The site on bacterial ribosome-binding factor A posed a problem of mixed chemistry. Across helix, loop and strand, greasy side chains lay among small hydroxyl groups and flexible, positively charged lysines and arginines. A binder to such a surface has to cover nonpolar atoms without leaving polar ones cut off from both water and partners.

The target sequence: MARIRIGRLESELTKIITRTISAKLRDKNLAFITIRNLELSNDMSYAKIFYTFIGKMNKKNVQTALEKSSGVFKSEIAKAKFMRKIPNLIFQFDDISEKTRSLDDIFEKIHAEQDKNENT

The starting design, a 92-residue minibinder: SEEEKEEIREFLMQNLATILGLYEVEKEKGKESTYLLKKGGKTKMEAIVDIFEDGSIRLRVKAKKEKELEFKNPEDAIHGQVELEDFYKELQ

Predicted structure:
Amino acid sequence: MARIRIGRLESELTKIITRTISAKLRDKNLAFITIRNLELSNDMSYAKIFYTFIGKMNKKNVQTALEKSSGVFKSEIAKAKFMRKIPNLIFQFDDISEKTRSLDDIFEKIHAEQDKNENT
Amino acid sequence: SEEEKEEIREFLMQNLATILGLYEVEKEKGKESTYLLKKGGKTKMEAIVDIFEDGSIRLRVKAKKEKELEFKNPEDAIHGQVELEDFYKELQ
Repeated sequence: MARIRIGRLESELTKIITRTISAKLRDKNLAFITIRNLELSNDMSYAKIFYTFIGKMNKKNVQTALEKSSGVFKSEIAKAKFMRKIPNLIFQFDDISEKTRSLDDIFEKIHAEQDKNENT
Repeated sequence: SEEEKEEIREFLMQNLATILGLYEVEKEKGKESTYLLKKGGKTKMEAIVDIFEDGSIRLRVKAKKEKELEFKNPEDAIHGQVELEDFYKELQ
């Protein structure tokens, strides 16, 4: 009778993934990852997981490490027994944060060029 | 650098809040290292995160009781702060 609340499932998935990274995975490429958002499909067949990280880490290595850890994440989700069907996990770097940082880099470059011109 | 320390503090507090199910993190105004972890607008835990020049971390948390953890580096803090899940659950 009561429908499954997608939003609550998304929150539980986010908690499990974050906890698994912190407690189960000892991969340095995954140590500083923040899950920004998680979108569970309506049929619960897949979850898009948007992430960022801090520090000087290689985006490709982080993406690969997350994908290789998918089995560990699914196992932890299954153990929690709040979902009957375990979704496939699709990890996607949060482009919005990267685009914002890139704009900041552009502004810094412009300011440095202006400072050079004034001093020259 | 102080910017790197602030990023690490914010990461640690957001990570802890997510593990505890406290999805509102507020940096206390006028205090660099103090954070309030909230649920439904109510503070559930206060945390003080000190990062020293050698990279070591002291994490002091207060709910109904206080607990203090020390870590050698931020990576160890990420793994070790999971211990606070049991601490928090016992207070509920």

Every structure described here, and every gain, loss or lack of change in binding, was computed rather than measured. Each variant was made from the best design so far, called the parent, and compared with it.

## Variant 1: E75N and V82I

Two substitutions in the binder's second helix removed a negative charge (E75N) and enlarged a branched side chain (V82I). The starting design could not be placed reliably on the target, so the old residues' contacts were unknown. The variant was expected to be a weaker binder. Its placement was also uncertain, leaving no structural explanation.

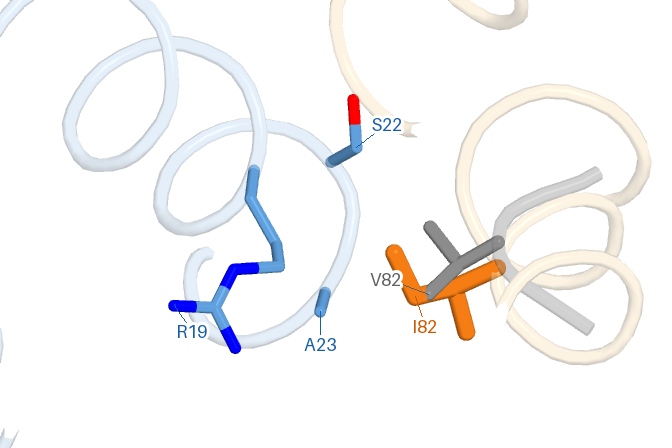
V82I near target R19, S22 and A23, with the old side chain in gray, the new one in orange and target residues in blue. These views use one predicted model apiece and draw its polar contacts as dashes; the text counts only contacts that most of the models share.

## Variant 2: E75D, I78N and H79Y

In the same helix, with contacts still unknown, E75D shortened an acid, I78N made a greasy position polar, and H79Y installed a larger ring. The prediction was again a weaker binder, with no dependable model of the complex to show why.

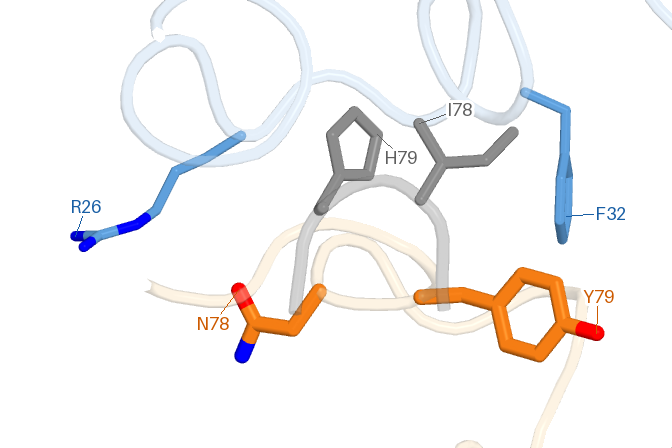
H79Y and I78N near target R26 and F32, with the parent overlaid on the variant's pose.

## Variant 3: Q14E

Q14E turned an amide with no known partners into an acid in the binder's first helix. This variant was expected to be a stronger binder and became the parent. The complex could now be modelled with confidence, but binder E14 had no consistent partner on the target. General attraction to the positively charged site may have helped.

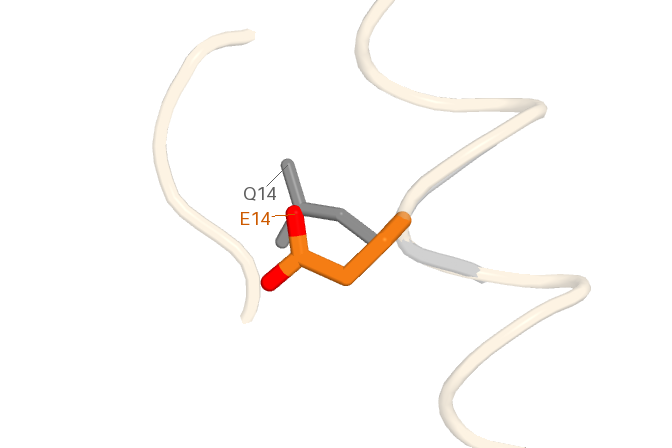
Q14E with the parent overlaid on the variant's pose and no target residue near enough to draw.

## Variant 4: D54N

D54N neutralized a binder loop residue that had no regular contact with the target. A much weaker binder was predicted, and its position became uncertain. Contacts did not explain the loss, though the aspartate may have mattered for loop shape or overall charge.

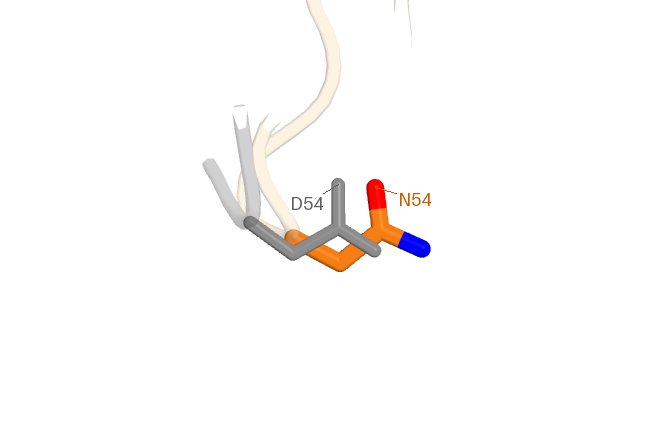
D54N overlaid on the parent's pose, with no target residue near enough to draw.

## Variant 5: E2D and I78V

E2D shortened a first-helix residue with no lasting target contact, while I78V trimmed a second-helix side chain resting against target S22, A31 and F32. Together they were expected to make a stronger binder, and both were kept.

Binder V78 still met target S22 and F32 but no longer A31, and binder E85 lost its packing against target R19. These losses offered no clear reason for the gain.

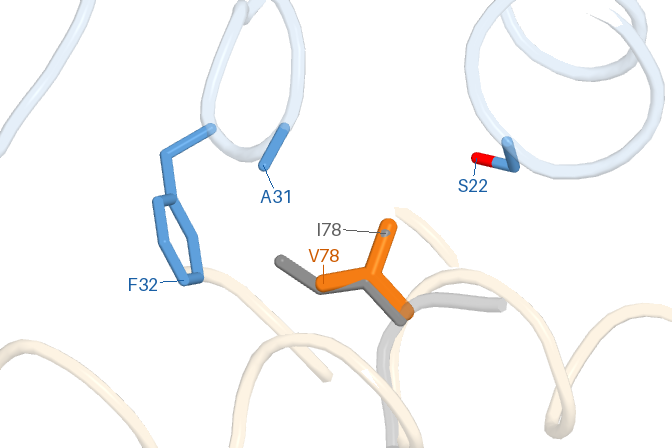
I78V beside target S22, A31 and F32.

## Variant 6: E7A and N15R

In the first helix, E7A cut back a side chain lying against target I54, and N15R replaced one that hydrogen-bonded to target S22. The pair was expected to give a far weaker binder, which could not be placed reliably. Lost packing or a poorly accommodated arginine could each have been responsible.

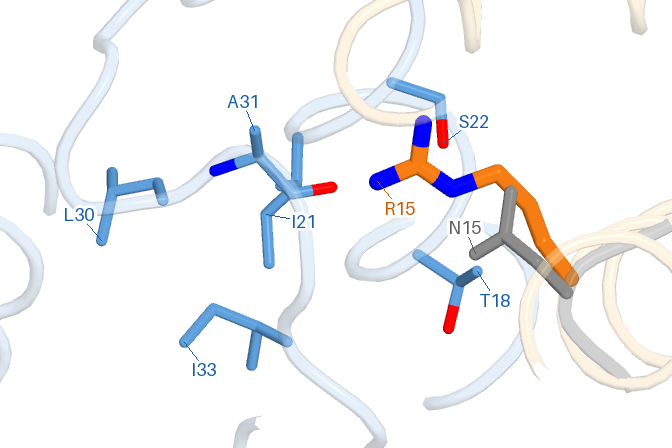
N15R overlaid on the parent's pose, near target T18, S22, A31 and I33.

## Variant 7: F11L and E75R

F11L removed a first-helix ring nestled against target F32, I33 and I54. E75R reversed the charge of a second-helix residue touching target A31. This variant was predicted to be a much weaker binder, with no trustworthy docked structure. Leucine may have covered the greasy patch less well, or arginine may have been repelled by the basic site.

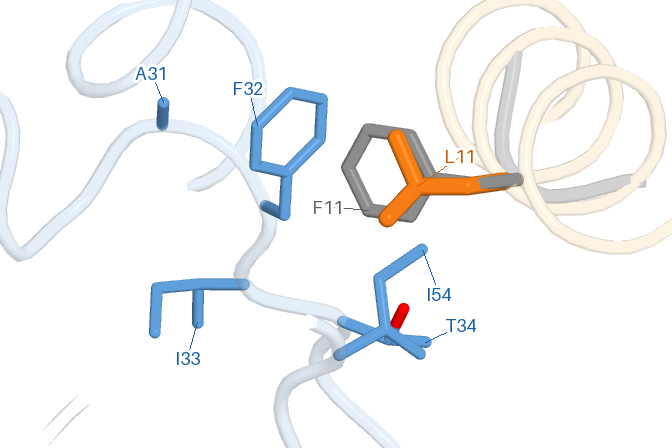
F11L overlaid on the parent's pose, near target F32, I33 and I54.

## Variant 8: E7D, I19N and E85Q

E7D shortened the side chain beside target I54, and I19N made a first-helix contact with target T18 and R19 polar. In the second helix, E85Q neutralized the acid that formed a salt bridge with target R19.

A far weaker binder was expected, and its placement was unresolved. Disturbing both packing and charge pairing around target R19 was a plausible cause, although no substitution could be blamed individually.

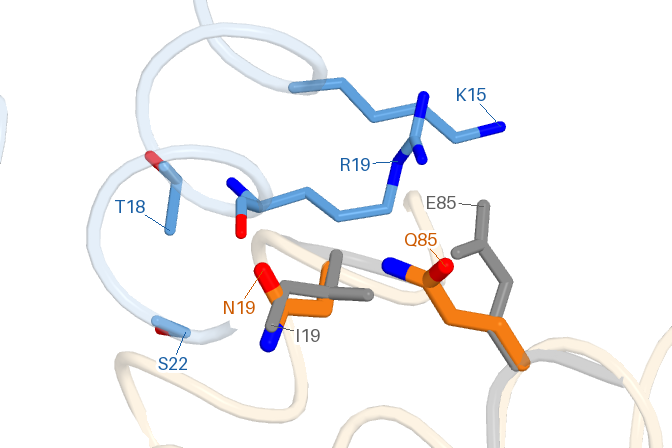
I19N and E85Q overlaid on the parent's pose, near target K15, T18, R19 and S22.

## Variant 9: E7A, N15R and Y23E

E7A and N15R again replaced the partners of target I54 and S22. They were joined by Y23E in the first strand, where tyrosine grazed target S11. The combination was expected to be a much weaker binder and yielded no reliable complex. The extra acid evidently did not rescue the other two substitutions.

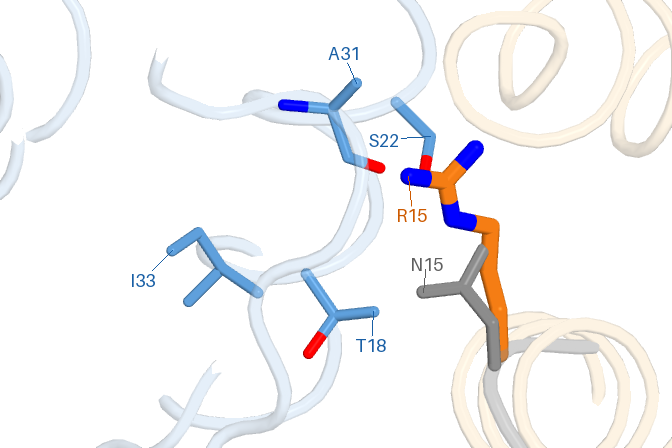
N15R overlaid on the parent's pose, near target T18, S22, A31 and I33.

## Variant 10: N15R and Q81M

N15R, replacing the hydrogen-bond partner of target S22, now came with Q81M, at a second-helix position without consistent target contact. The result was expected to be a far stronger binder and became the parent.

Binder R15 kept the hydrogen bond to target S22, lay against target T18, and hydrogen-bonded to the backbone of target A31 and I33. M81 gained no steady partner. Elsewhere, binder E14 met target T34, while binder V78 regained target A31 and formed a backbone hydrogen bond to target S22. Binder F11, I19 and E75 lost packing against target I33, T18 and A31, respectively.

Arginine's reach and multiple hydrogen-bond donors suit exposed backbone carbonyls, making it the likelier contributor, though Q81M was never tested alone. In hindsight, E7A became the main suspect in variants 6 and 9.

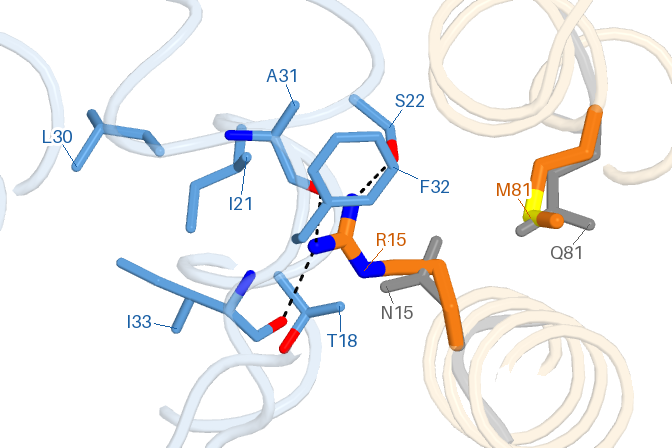
N15R and Q81M with target T18, S22, A31, F32 and I33.

## Variant 11: L36Y

L36Y put an aromatic ring in the binder's second strand, where leucine had no persistent target contact. Predicted binding was essentially unchanged, and the parent stayed. Tyrosine did not engage the target either, which probably explained the tolerance.

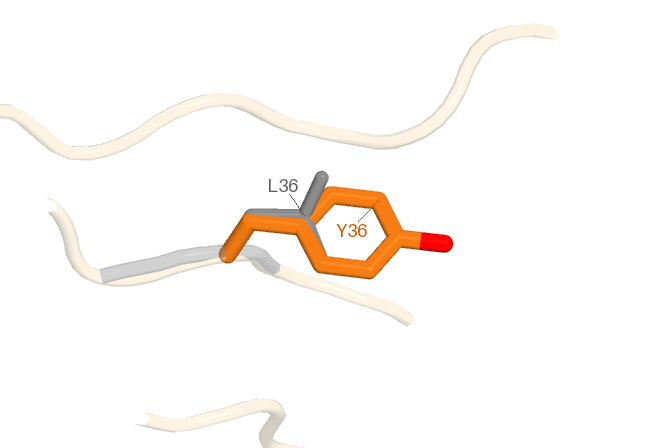
L36Y with the parent overlaid on the variant's pose and no target residue near enough to draw.

## Variant 12: E7A, E75A and E85L

E7A, E75A and E85L removed three helical glutamates. The first rested on target I54, the second brushed target K28, A31 and F32, and the third held target R19 through packing and a salt bridge.

The variant was expected to be a much weaker binder, without a dependable position on the target. Losing three negative charges against a basic site probably hurt, as might the loss of their direct contacts.

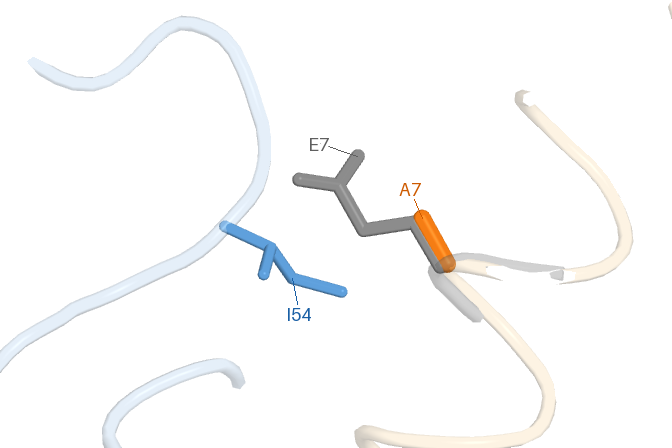
E7A overlaid on the parent's pose, beside target I54.

## Variant 13: E7L, R15Q and H79N

E7L changed the neighbour of target I54, and R15Q replaced the arginine linking target T18, S22, A31 and I33. H79N removed a second-helix histidine that leaned on target R26 and hydrogen-bonded to the backbone of target S22.

The prediction was a far weaker binder of uncertain placement. Glutamine probably could not reproduce arginine's hydrogen bonds, but the other substitutions may have shared the cost.

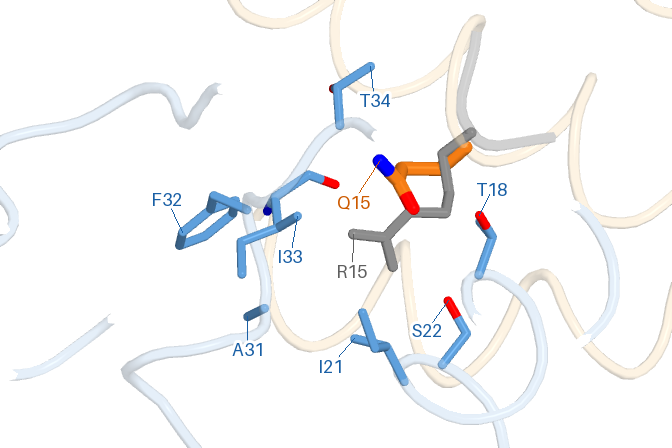
R15Q overlaid on the parent's pose, near target T18, S22, A31 and I33.

## Variant 14: M13A, M45L and F87W

M13A in the first helix, M45L in the third strand and F87W in the second helix all changed residues lacking steady target contacts. This variant was expected to be a stronger binder, and all three were carried forward.

None of the new residues engaged the target, and binder E14 lost its packing against target T34. The contacts left the gain unexplained, though better packing within the binder was one possibility.

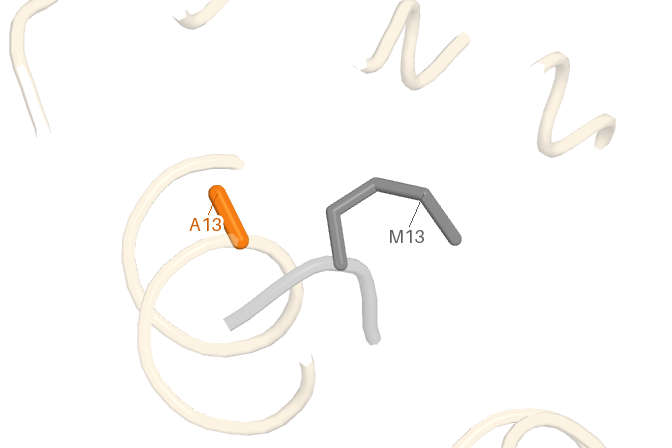
M13A, with no target residue near enough to draw.

## Variant 15: E7H

E7H alone exchanged the first-helix glutamate lying against target I54 for histidine. It was expected to bind about as well as the parent and was not kept. Histidine only skimmed target I54, suggesting that neither a negative charge nor close packing was essential here.

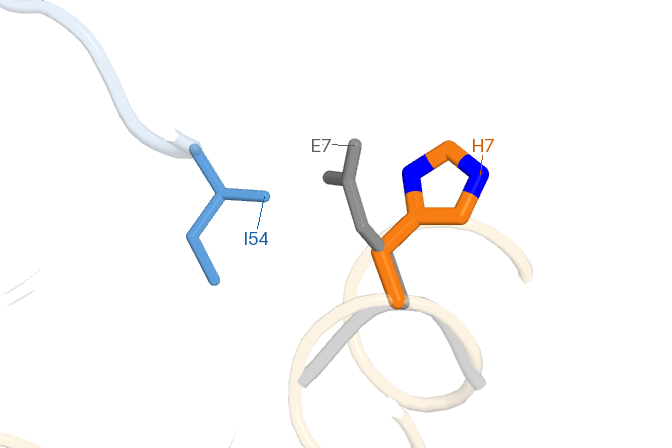
E7H beside target I54.

## Variant 16: E7N and R15K

E7N put a short amide in place of the glutamate against target I54. R15K kept the charge of the arginine that contacted target T18, S22, A31 and I33. A much weaker binder was expected, with no reliable complex. Lysine's single amine may have been unable to bridge several acceptors as arginine did, although E7N could also have contributed.

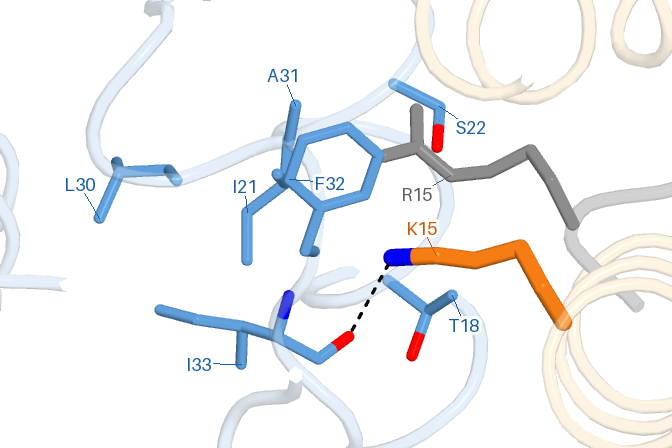
R15K near target T18, S22, A31 and I33.

## What the predictions favored

The best design was variant 14, expected to be a far stronger binder than the start and modelled with a confident interface. It carried E2D, M13A, Q14E, N15R, M45L, I78V, Q81M and F87W.

Its sequence: SDEEKEEIREFLAERLATILGLYEVEKEKGKESTYLLKKGGKTKLEAIVDIFEDGSIRLRVKAKKEKELEFKNPEDAVHGMVELEDWYKELQ

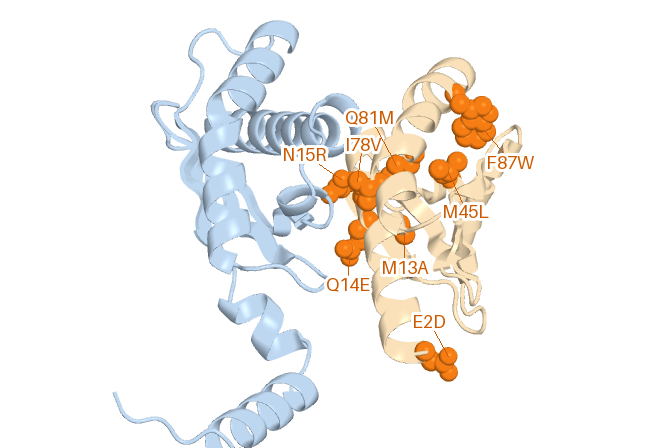
The whole final complex, with the target in pale blue, the binder in pale orange and side chains that differ from the start as orange spheres.

The predictions favored an interface carried by two binder helices, with arginine at position 15 reaching target S22 and the backbone of target A31 and I33. Binder H79 and the backbone of V78 added hydrogen bonds to that same serine. Nonpolar side chains suited the greasy patches: binder F11 covered target F32 and I54, binder P74 and V78 also met target F32, and binder V82 sat against target S22 and A23. Glutamates suited the basic residues, with binder E14 and E85 forming salt bridges to target R36 and R19, and binder E75 lying against target K28.

The predictions disfavored variants that replaced binder R15, shrank F11, made I19 or position 78 polar, or stripped the acid from E75 or E85, although each of those changes came with others. Binder position 7 accepted glutamate or histidine, while alanine appeared only in losing combinations. Negative charge was generally worth keeping against this basic site, even at binder D54, which made no steady contact with it.